Side-chain substitutions in a minibinder against an AsnC/Lrp family protein

The target was a bacterial regulatory protein of the AsnC/Lrp family.

Target sequence: MEARAYVLIEAESGKIGEVLTALRAIDGLIAVDAVTGPYDIVATVQTPDPRQIGRLVMSEIHAISGIKRTITCMVIG

Starting binder sequence: SLSPAERKAKAIEIGPRLLAGNVEGDEEVTFLGIMTADEFREFWANVEDFEASIPEGEYLFIVDYDKESELANVYAVKLQ

In silico complex, binder last:
């Protein structure tokens, strides 16, 4: 069963382009969109093993320079 | 129950709104704690056991991570 999460990302001022580039290099991110609103980017994460989604989000996304804060919405069911 | 598209729309709409303090009266939000990345990975690896211990329903898990502190505030939101 595949797992999916939606990561809402706030980037440092002037860093949105760099963050987008880095996100698009991560395996498991099936969509990366710049958006309007209180957050700059929405990333859609999909993995074959739901247990791996926490590592992808907490380790790979959060390691990107230029990110200030993320909100990850994980869907179960 | 919600379709995959409806769950995506809820995830994107609800998370930021709830964390900004805009809770609607029919929403059931439970604060699960403050976790390091390692603690969250362990929690998530066992989330099926956690779900068995709470009322049946459809849940959205919201993880509000701050890069500077390296800590996450973790919430469960019951959708139905």
């Amino acid at each position: 069963m595949e797992a999916r999460a939606y990561v809402l990302i706030e980037a440092e001022s002037g860093k949105i382009g760099e963050v987008l580039t880095a996100l698009r290099a991560i395996d498991g991110l099936i969509a990366v969109d710049a958006v309007t609103g209180p957050y700059d980017i929405v990333a859609t994460v999909q993995t074959p093993d739901p247990r791996q989604i926490g590592r992808l989000v907490m380790s790979e996304i959060h390691a990107i320079s230029g990110i200030k804060r993320t909100i990850t919405c994980m869907v179960i069911g | 129950s919600l379709s995959p598209a409806e769950r995506k729309a809820k995830a994107i709409e609800i998370g930021p709104r709830l964390l900004a303090g805009n809770v609607e009266g029919d929403e059931e939000v439970t604060f699960l704690g403050i976790m390091t990345a390692d603690e969250f990975r362990e929690f998530w690896a066992n989330v099926e056991d956690f779900e068995a211990s709470i009322p049946e329903g459809e849940y959205l898990f919201i993880v509000d991570y701050d890069k500077e502190s390296e800590l996450a505030n973790v919430y469960a939101v019951k959708l139905q």

All structures, and all gains or losses in binding, were computed rather than measured.

The first design carried R7Y, which the model suggested enhanced recognition of the target. Arg7, in the binder's first helix, had rested against target Val75, and Tyr7 did the same. An aromatic ring may be a better partner for this nonpolar side chain than a flexible, charged arginine. New contacts also appeared nearby, including a salt bridge from binder Lys8 to target Asp33 and a hydrogen bond from the backbone of binder Pro4 to target Tyr6. R7Y was carried forward.

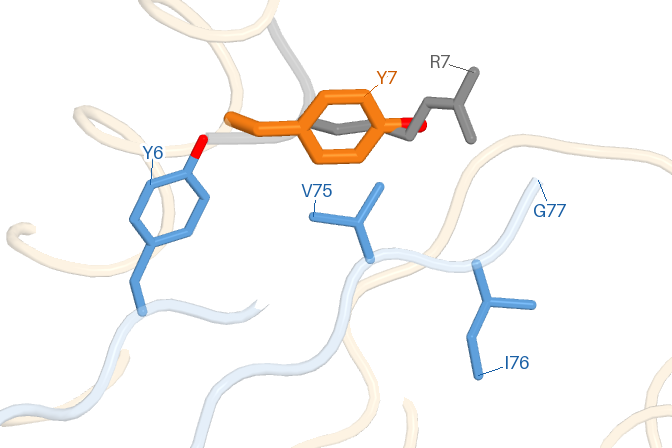
R7Y beside target Tyr6, Val75, Ile76 and Gly77, with the old side chain in gray, the new one in orange and target residues in blue. Throughout, dashed lines are the polar contacts of just the one model drawn; the text follows the consensus of the predictions, so the two can differ.

After L19A, the binder was predicted to hold the target about as tightly as the best design so far. Leu19, in the first helix, had touched target Tyr39, Arg69 and Ile71. Alanine still reached Ile71, and its backbone formed a hydrogen bond to Arg69, so the bulk of leucine appeared dispensable. The substitution was not adopted from this design.

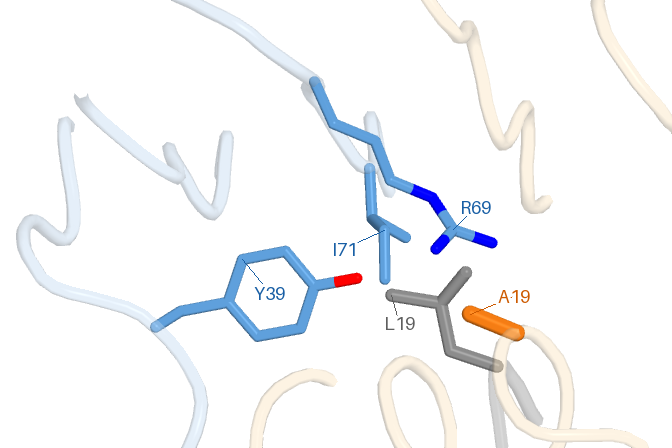
L19A with target Tyr39, Arg69 and Ile71.

The E48K variant was expected to bind less strongly. Glu48, in the binder's second helix, had only grazed target Met1, and lysine only grazed target Ile76 and Gly77, which explained little. Elsewhere, binder Phe40 lost contact with target Gly54, Val57 and Thr72, though that shift need not have been the cause. Glu48 was retained.

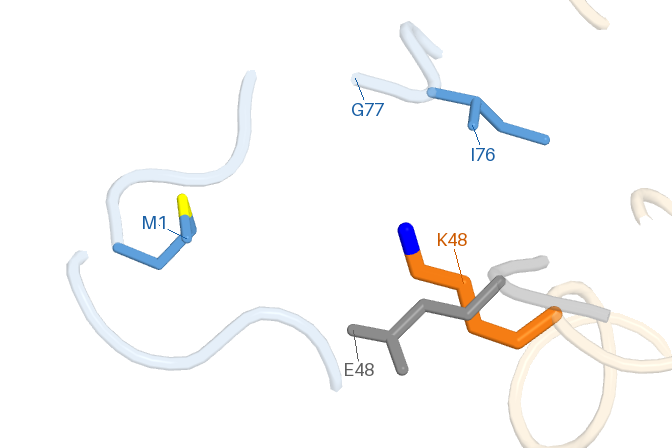
E48K with target Met1, Ile76 and Gly77.

Judged against the best design so far, the modelled hold of the P16D variant was neither firmer nor looser. Pro16, in the binder's first helix, had lain against target Leu8, Pro38 and Tyr39. Aspartate gave up Leu8, kept the others and added a hydrogen bond to Tyr39. The polar gain may have offset the nonpolar loss, and proline stayed.

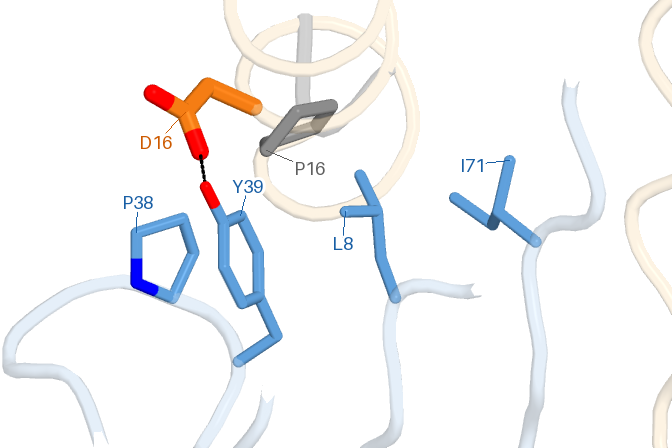
P16D with target Leu8, Pro38, Tyr39 and Ile71.

In the calculations, L60E seemed to hurt binding severely. Leu60 lay in the binder's second strand, which paired with a target strand through backbone hydrogen bonds, and its side chain covered target Cys73 and Val75. Glutamate touched only Cys73. The likely cost was both the lost packing and the partial removal of a carboxylate from water against a nonpolar surface. The substitution was discarded.

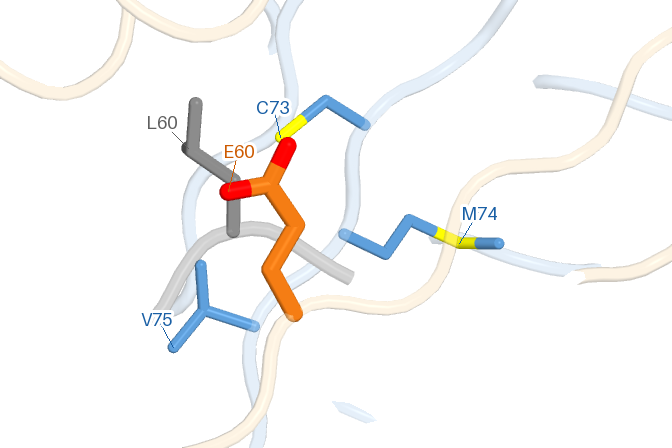
L60E with target Cys73, Met74 and Val75.

The model suggested that A76L improved recognition of the target. Ala76, in the binder's third strand, had made no steady contact with the target, and leucine merely brushed target Ile76. The second helix shifted its contacts, however: binder Trp44 gained target Gly54 and binder Val47 gained target Pro50 and Arg51, while binder Phe40 lost target Gly54, Val57 and Thr72. The larger side chain may therefore have acted indirectly, by altering how that helix sat. A76L joined R7Y.

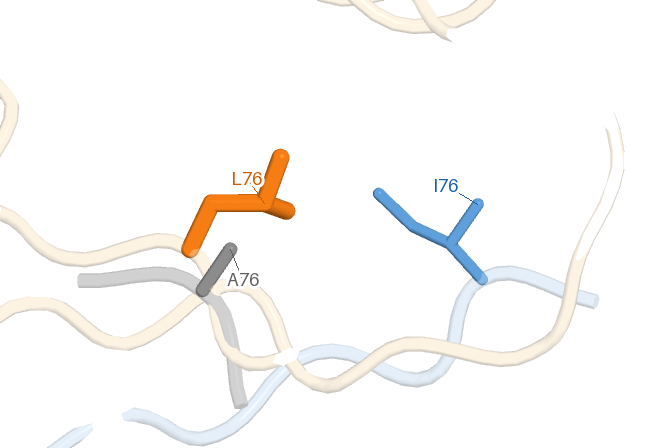
A76L in the binder with target Ile76.

After L60D, the binder was predicted to hold the target far more loosely than the best design so far. Like glutamate, aspartate at this strand position kept target Cys73 but lost target Val75. The similar result with acids of different lengths suggested that this patch needed nonpolar cover and tolerated a negative charge poorly. Leu60 remained.

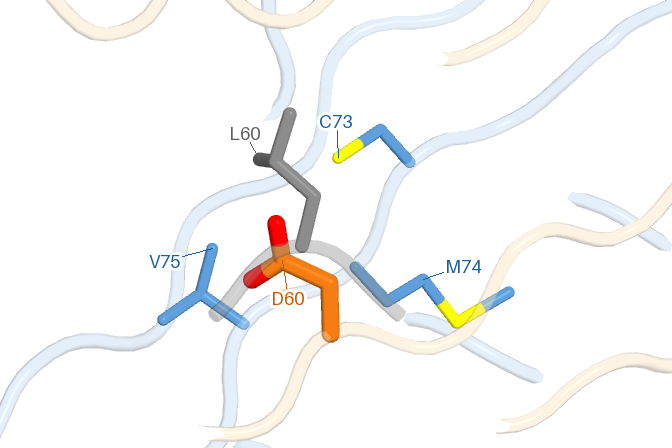
L60D with target Cys73, Met74 and Val75.

The D66Q variant was expected to bind about as strongly as the best design so far. Asp66, at the end of the binder's second strand, had been in marginal contact with target Lys68 and Arg69. The longer, neutral glutamine settled against Arg69, but this closer fit may have been balanced by the loss of a negative charge near basic residues. It was not kept.

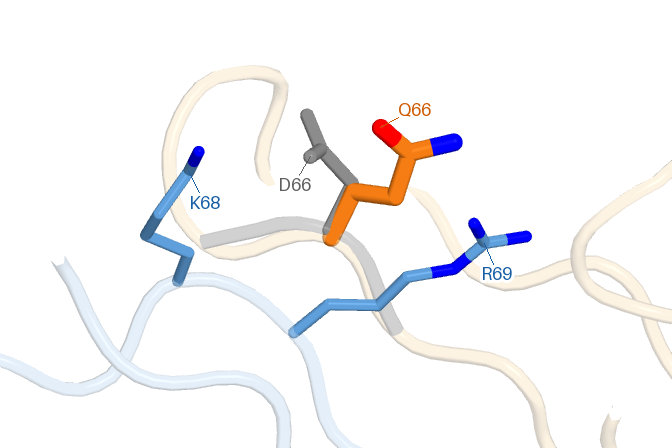
D66Q with target Lys68 and Arg69.

Compared with the best design so far, the I12Y variant had an essentially unchanged computed hold. Ile12, in the binder's first helix, had met target Val42, and tyrosine extended to target Leu8 as well. The site evidently had room for a ring, but the added contact brought no clear benefit, and isoleucine was retained.

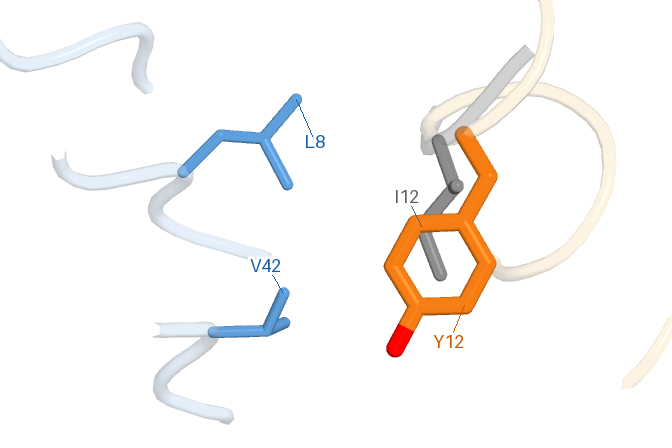
I12Y with target Leu8 and Val42.

In the predictions, F40L seemed to help binding. Phe40, in the binder's second helix, had leaned on target Met58, and so did leucine. A smaller aliphatic group may have fitted the methionine more comfortably, although the unchanged partner left the reason uncertain. Farther away, binder Glu48 gained a salt bridge with target Arg51 and binder Lys67 met target Ile67, while binder Leu19 left target Ile71. F40L was carried forward with R7Y and A76L.

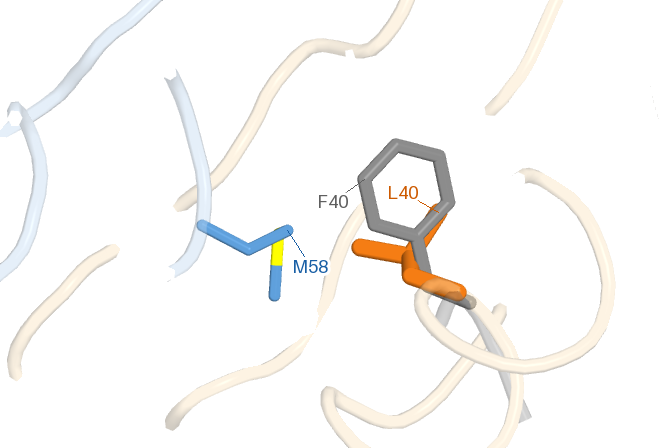
F40L with target Met58.

The model suggested that L19A+A45E+F61L enhanced recognition of the target. In the binder's first helix, Ala19 exchanged leucine's packing against target Tyr39 and Arg69 for a backbone hydrogen bond to Arg69 and contact with target Ile71. In the second helix, where Ala45 had scarcely reached target Arg51, Glu45 formed a salt bridge with target Arg55. In the second strand, Leu61 preserved both the backbone pairing and the side-chain contact that phenylalanine had made with target Met74.

The new charge pair was a plausible contributor, and L19A alone had been neutral in an earlier background, but the gain could not be assigned to any one substitution. All three were carried forward.

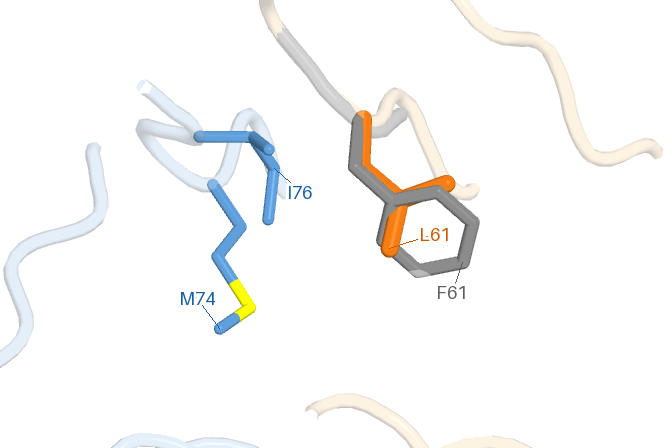
F61L with target Met74 and Ile76.

After W44F, the modelled binder held the target about as tightly as the best design so far. Trp44, in the second helix, had covered target Gly54, Val57, Met58 and Thr72. Phenylalanine kept Gly54 and Met58 and traded the others for target Met74. Either aromatic ring seemed able to serve this largely nonpolar surface, and tryptophan stayed.

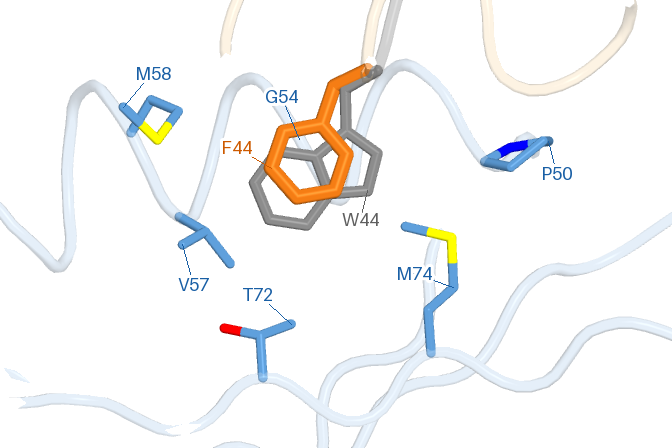
W44F with target Pro50, Gly54, Val57, Met58, Thr72 and Met74.

The Y65W variant was predicted to bind with much the same strength. Tyr65, in the binder's second strand, had rested on target Met58 and His62 while pairing with the backbone of target Thr70. Tryptophan lost Met58 but preserved the His62 contact and the backbone hydrogen bond, which may have been enough to maintain the fit. It was not adopted.

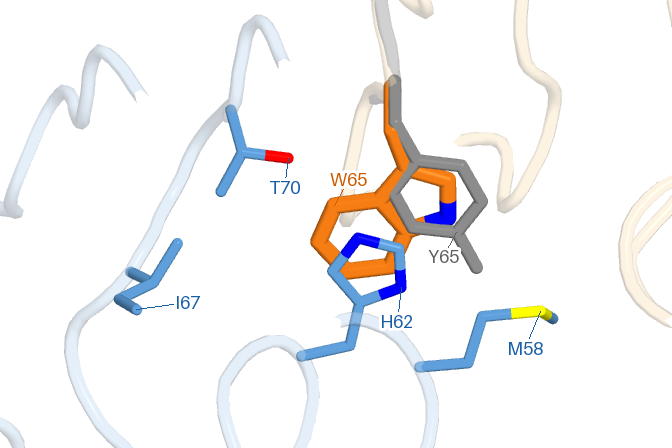
Y65W with target Met58, His62, Ile67 and Thr70.

Judged against the best design so far, the computed hold of the E58R variant was neither firmer nor looser. Glu58, in a binder loop, had skimmed target Ile76 and Gly77, whereas arginine lay against Gly77. Neither side chain formed a salt bridge with the target, which may explain why reversing the charge mattered so little. Glutamate was retained.

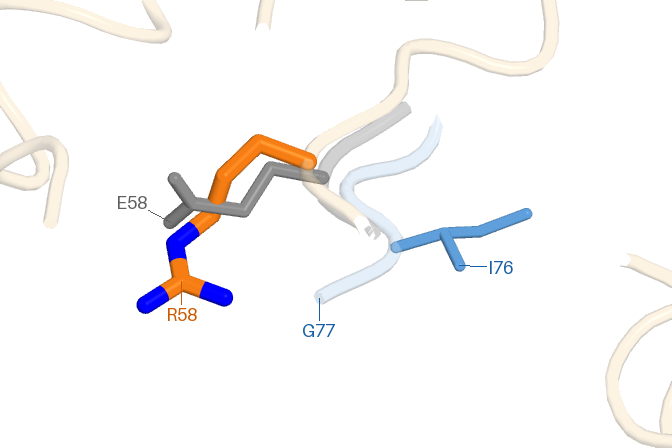
E58R with target Ile76 and Gly77.

In the calculations, Y7L+L60V+K67W seemed to hurt binding. Leu7, in the binder's first helix, still touched target Val75, but the shorter Val60 in the second strand lost that residue and kept only target Cys73. In the loop after that strand, Lys67 had donated hydrogen bonds to the backbone of target His62 and Ile64. Tryptophan gave these up, kept the backbone pairing with target Lys68, and spread over a wider surface that included target Ile61, His62, Ile67 and Thr70.

The bonds from binder Pro4 to target Tyr6 and from binder Lys8 to target Asp33, which had arrived with Tyr7, also disappeared. The loss of Val75 at binder position 60 echoed the acidic variants, but no single substitution could be blamed. None was kept.

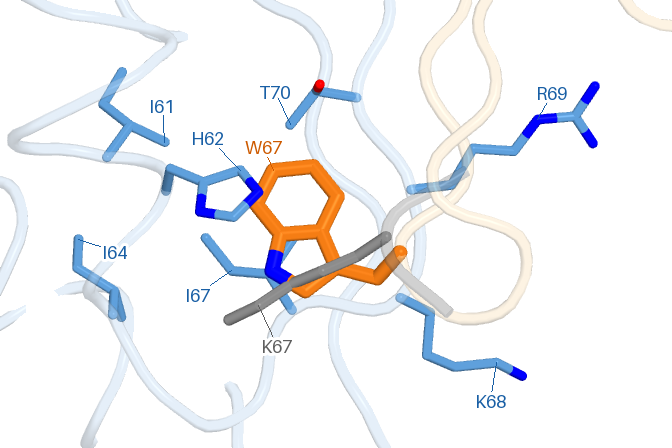
K67W with target Ile61, His62, Ile64, Ile67, Lys68, Arg69 and Thr70.

The model suggested that K8R+E48K+E58F had little effect on recognition. Arg8, in the binder's first helix, reproduced lysine's contact with target Tyr6 and its salt bridge with target Asp33. In the loop, binder Phe58 rested on target Gly77, which glutamate had hardly reached. Lys48, in the second helix, kept glutamate's contact with target Pro50 and formed a salt bridge with target Asp49, but also lay against the like-charged target Arg51.

Attraction and repulsion may have cancelled there. Because E48K alone had been unfavorable in an earlier background, compensation by the other substitutions was also possible. The set was not adopted.

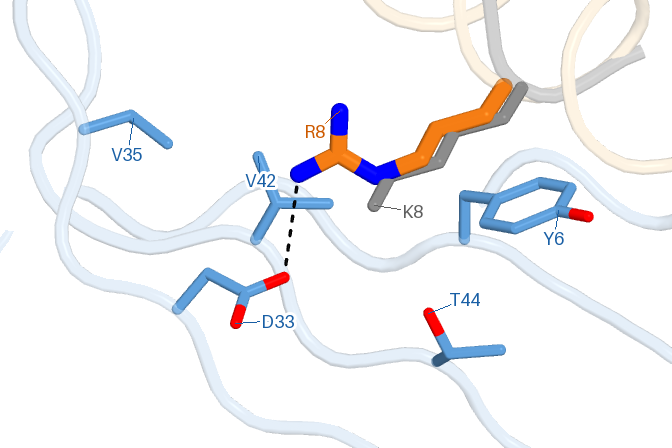
K8R with target Tyr6, Asp33, Val35, Val42 and Thr44.

After K67T, the binder was expected to hold the target about as tightly as the best design so far. At this loop position, threonine replaced lysine's hydrogen bonds to the backbone of target His62 and Ile64 with bonds to the backbone of target Ile67 and Lys68. It lay against both new partners and kept the main-chain pairing with Lys68. One hydrogen-bond donor apparently stood in for another, and lysine was retained.

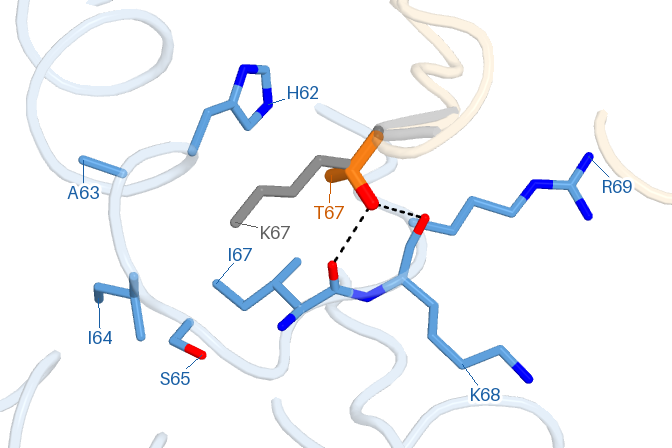
K67T with target His62, Ile64, Ile67, Lys68 and their neighbors.

The best design overall carried R7Y+L19A+F40L+A45E+F61L+A76L. It was predicted to bind far better than the starting design, and its interface was modelled with confidence.

Final binder sequence: SLSPAEYKAKAIEIGPRLAAGNVEGDEEVTFLGIMTADELREFWENVEDFEASIPEGEYLLIVDYDKESELANVYLVKLQ

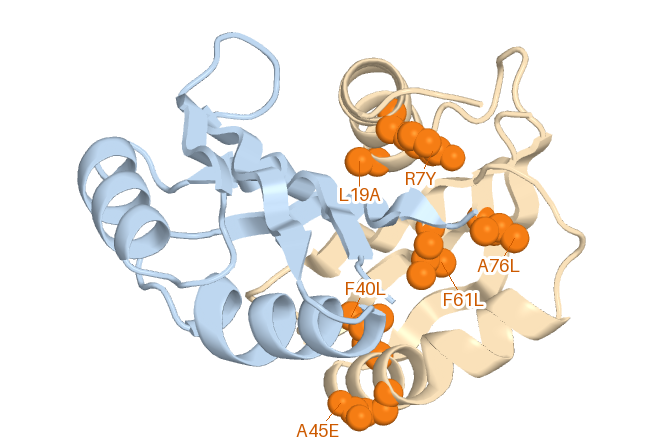
The final complex, with the target in pale blue, the binder in pale orange and the side chains that differ from the start as orange spheres.

The predictions favored a binder whose second strand paired with the target's backbone, running from binder Tyr59 through Leu61, Val63 and Tyr65 to loop residue Lys67, opposite target Ile76, Met74, Thr72, Thr70 and Lys68. The clearest side-chain preference was for nonpolar leucine at binder position 60, spanning target Cys73 and Val75. In the flanking helices, the predictions favored tyrosine at position 7 against target Val75, leucine at 40 against target Met58, and either tryptophan or phenylalanine at 44, with leucine at binder position 76 on the fringe. A basic residue at position 8 and glutamate at 45 complemented target Asp33 and Arg55, although their separate contributions were not established.

Binder positions 12, 16, 19, 58, 65 and 66 tolerated the alternatives tried, and position 67 accepted lysine or threonine as a donor to the target's backbone. Added bulk at 12 or 65 brought no predicted gain. The predictions argued against E48K on its own, against the combination Y7L+L60V+K67W, and most strongly against an acidic side chain at binder position 60.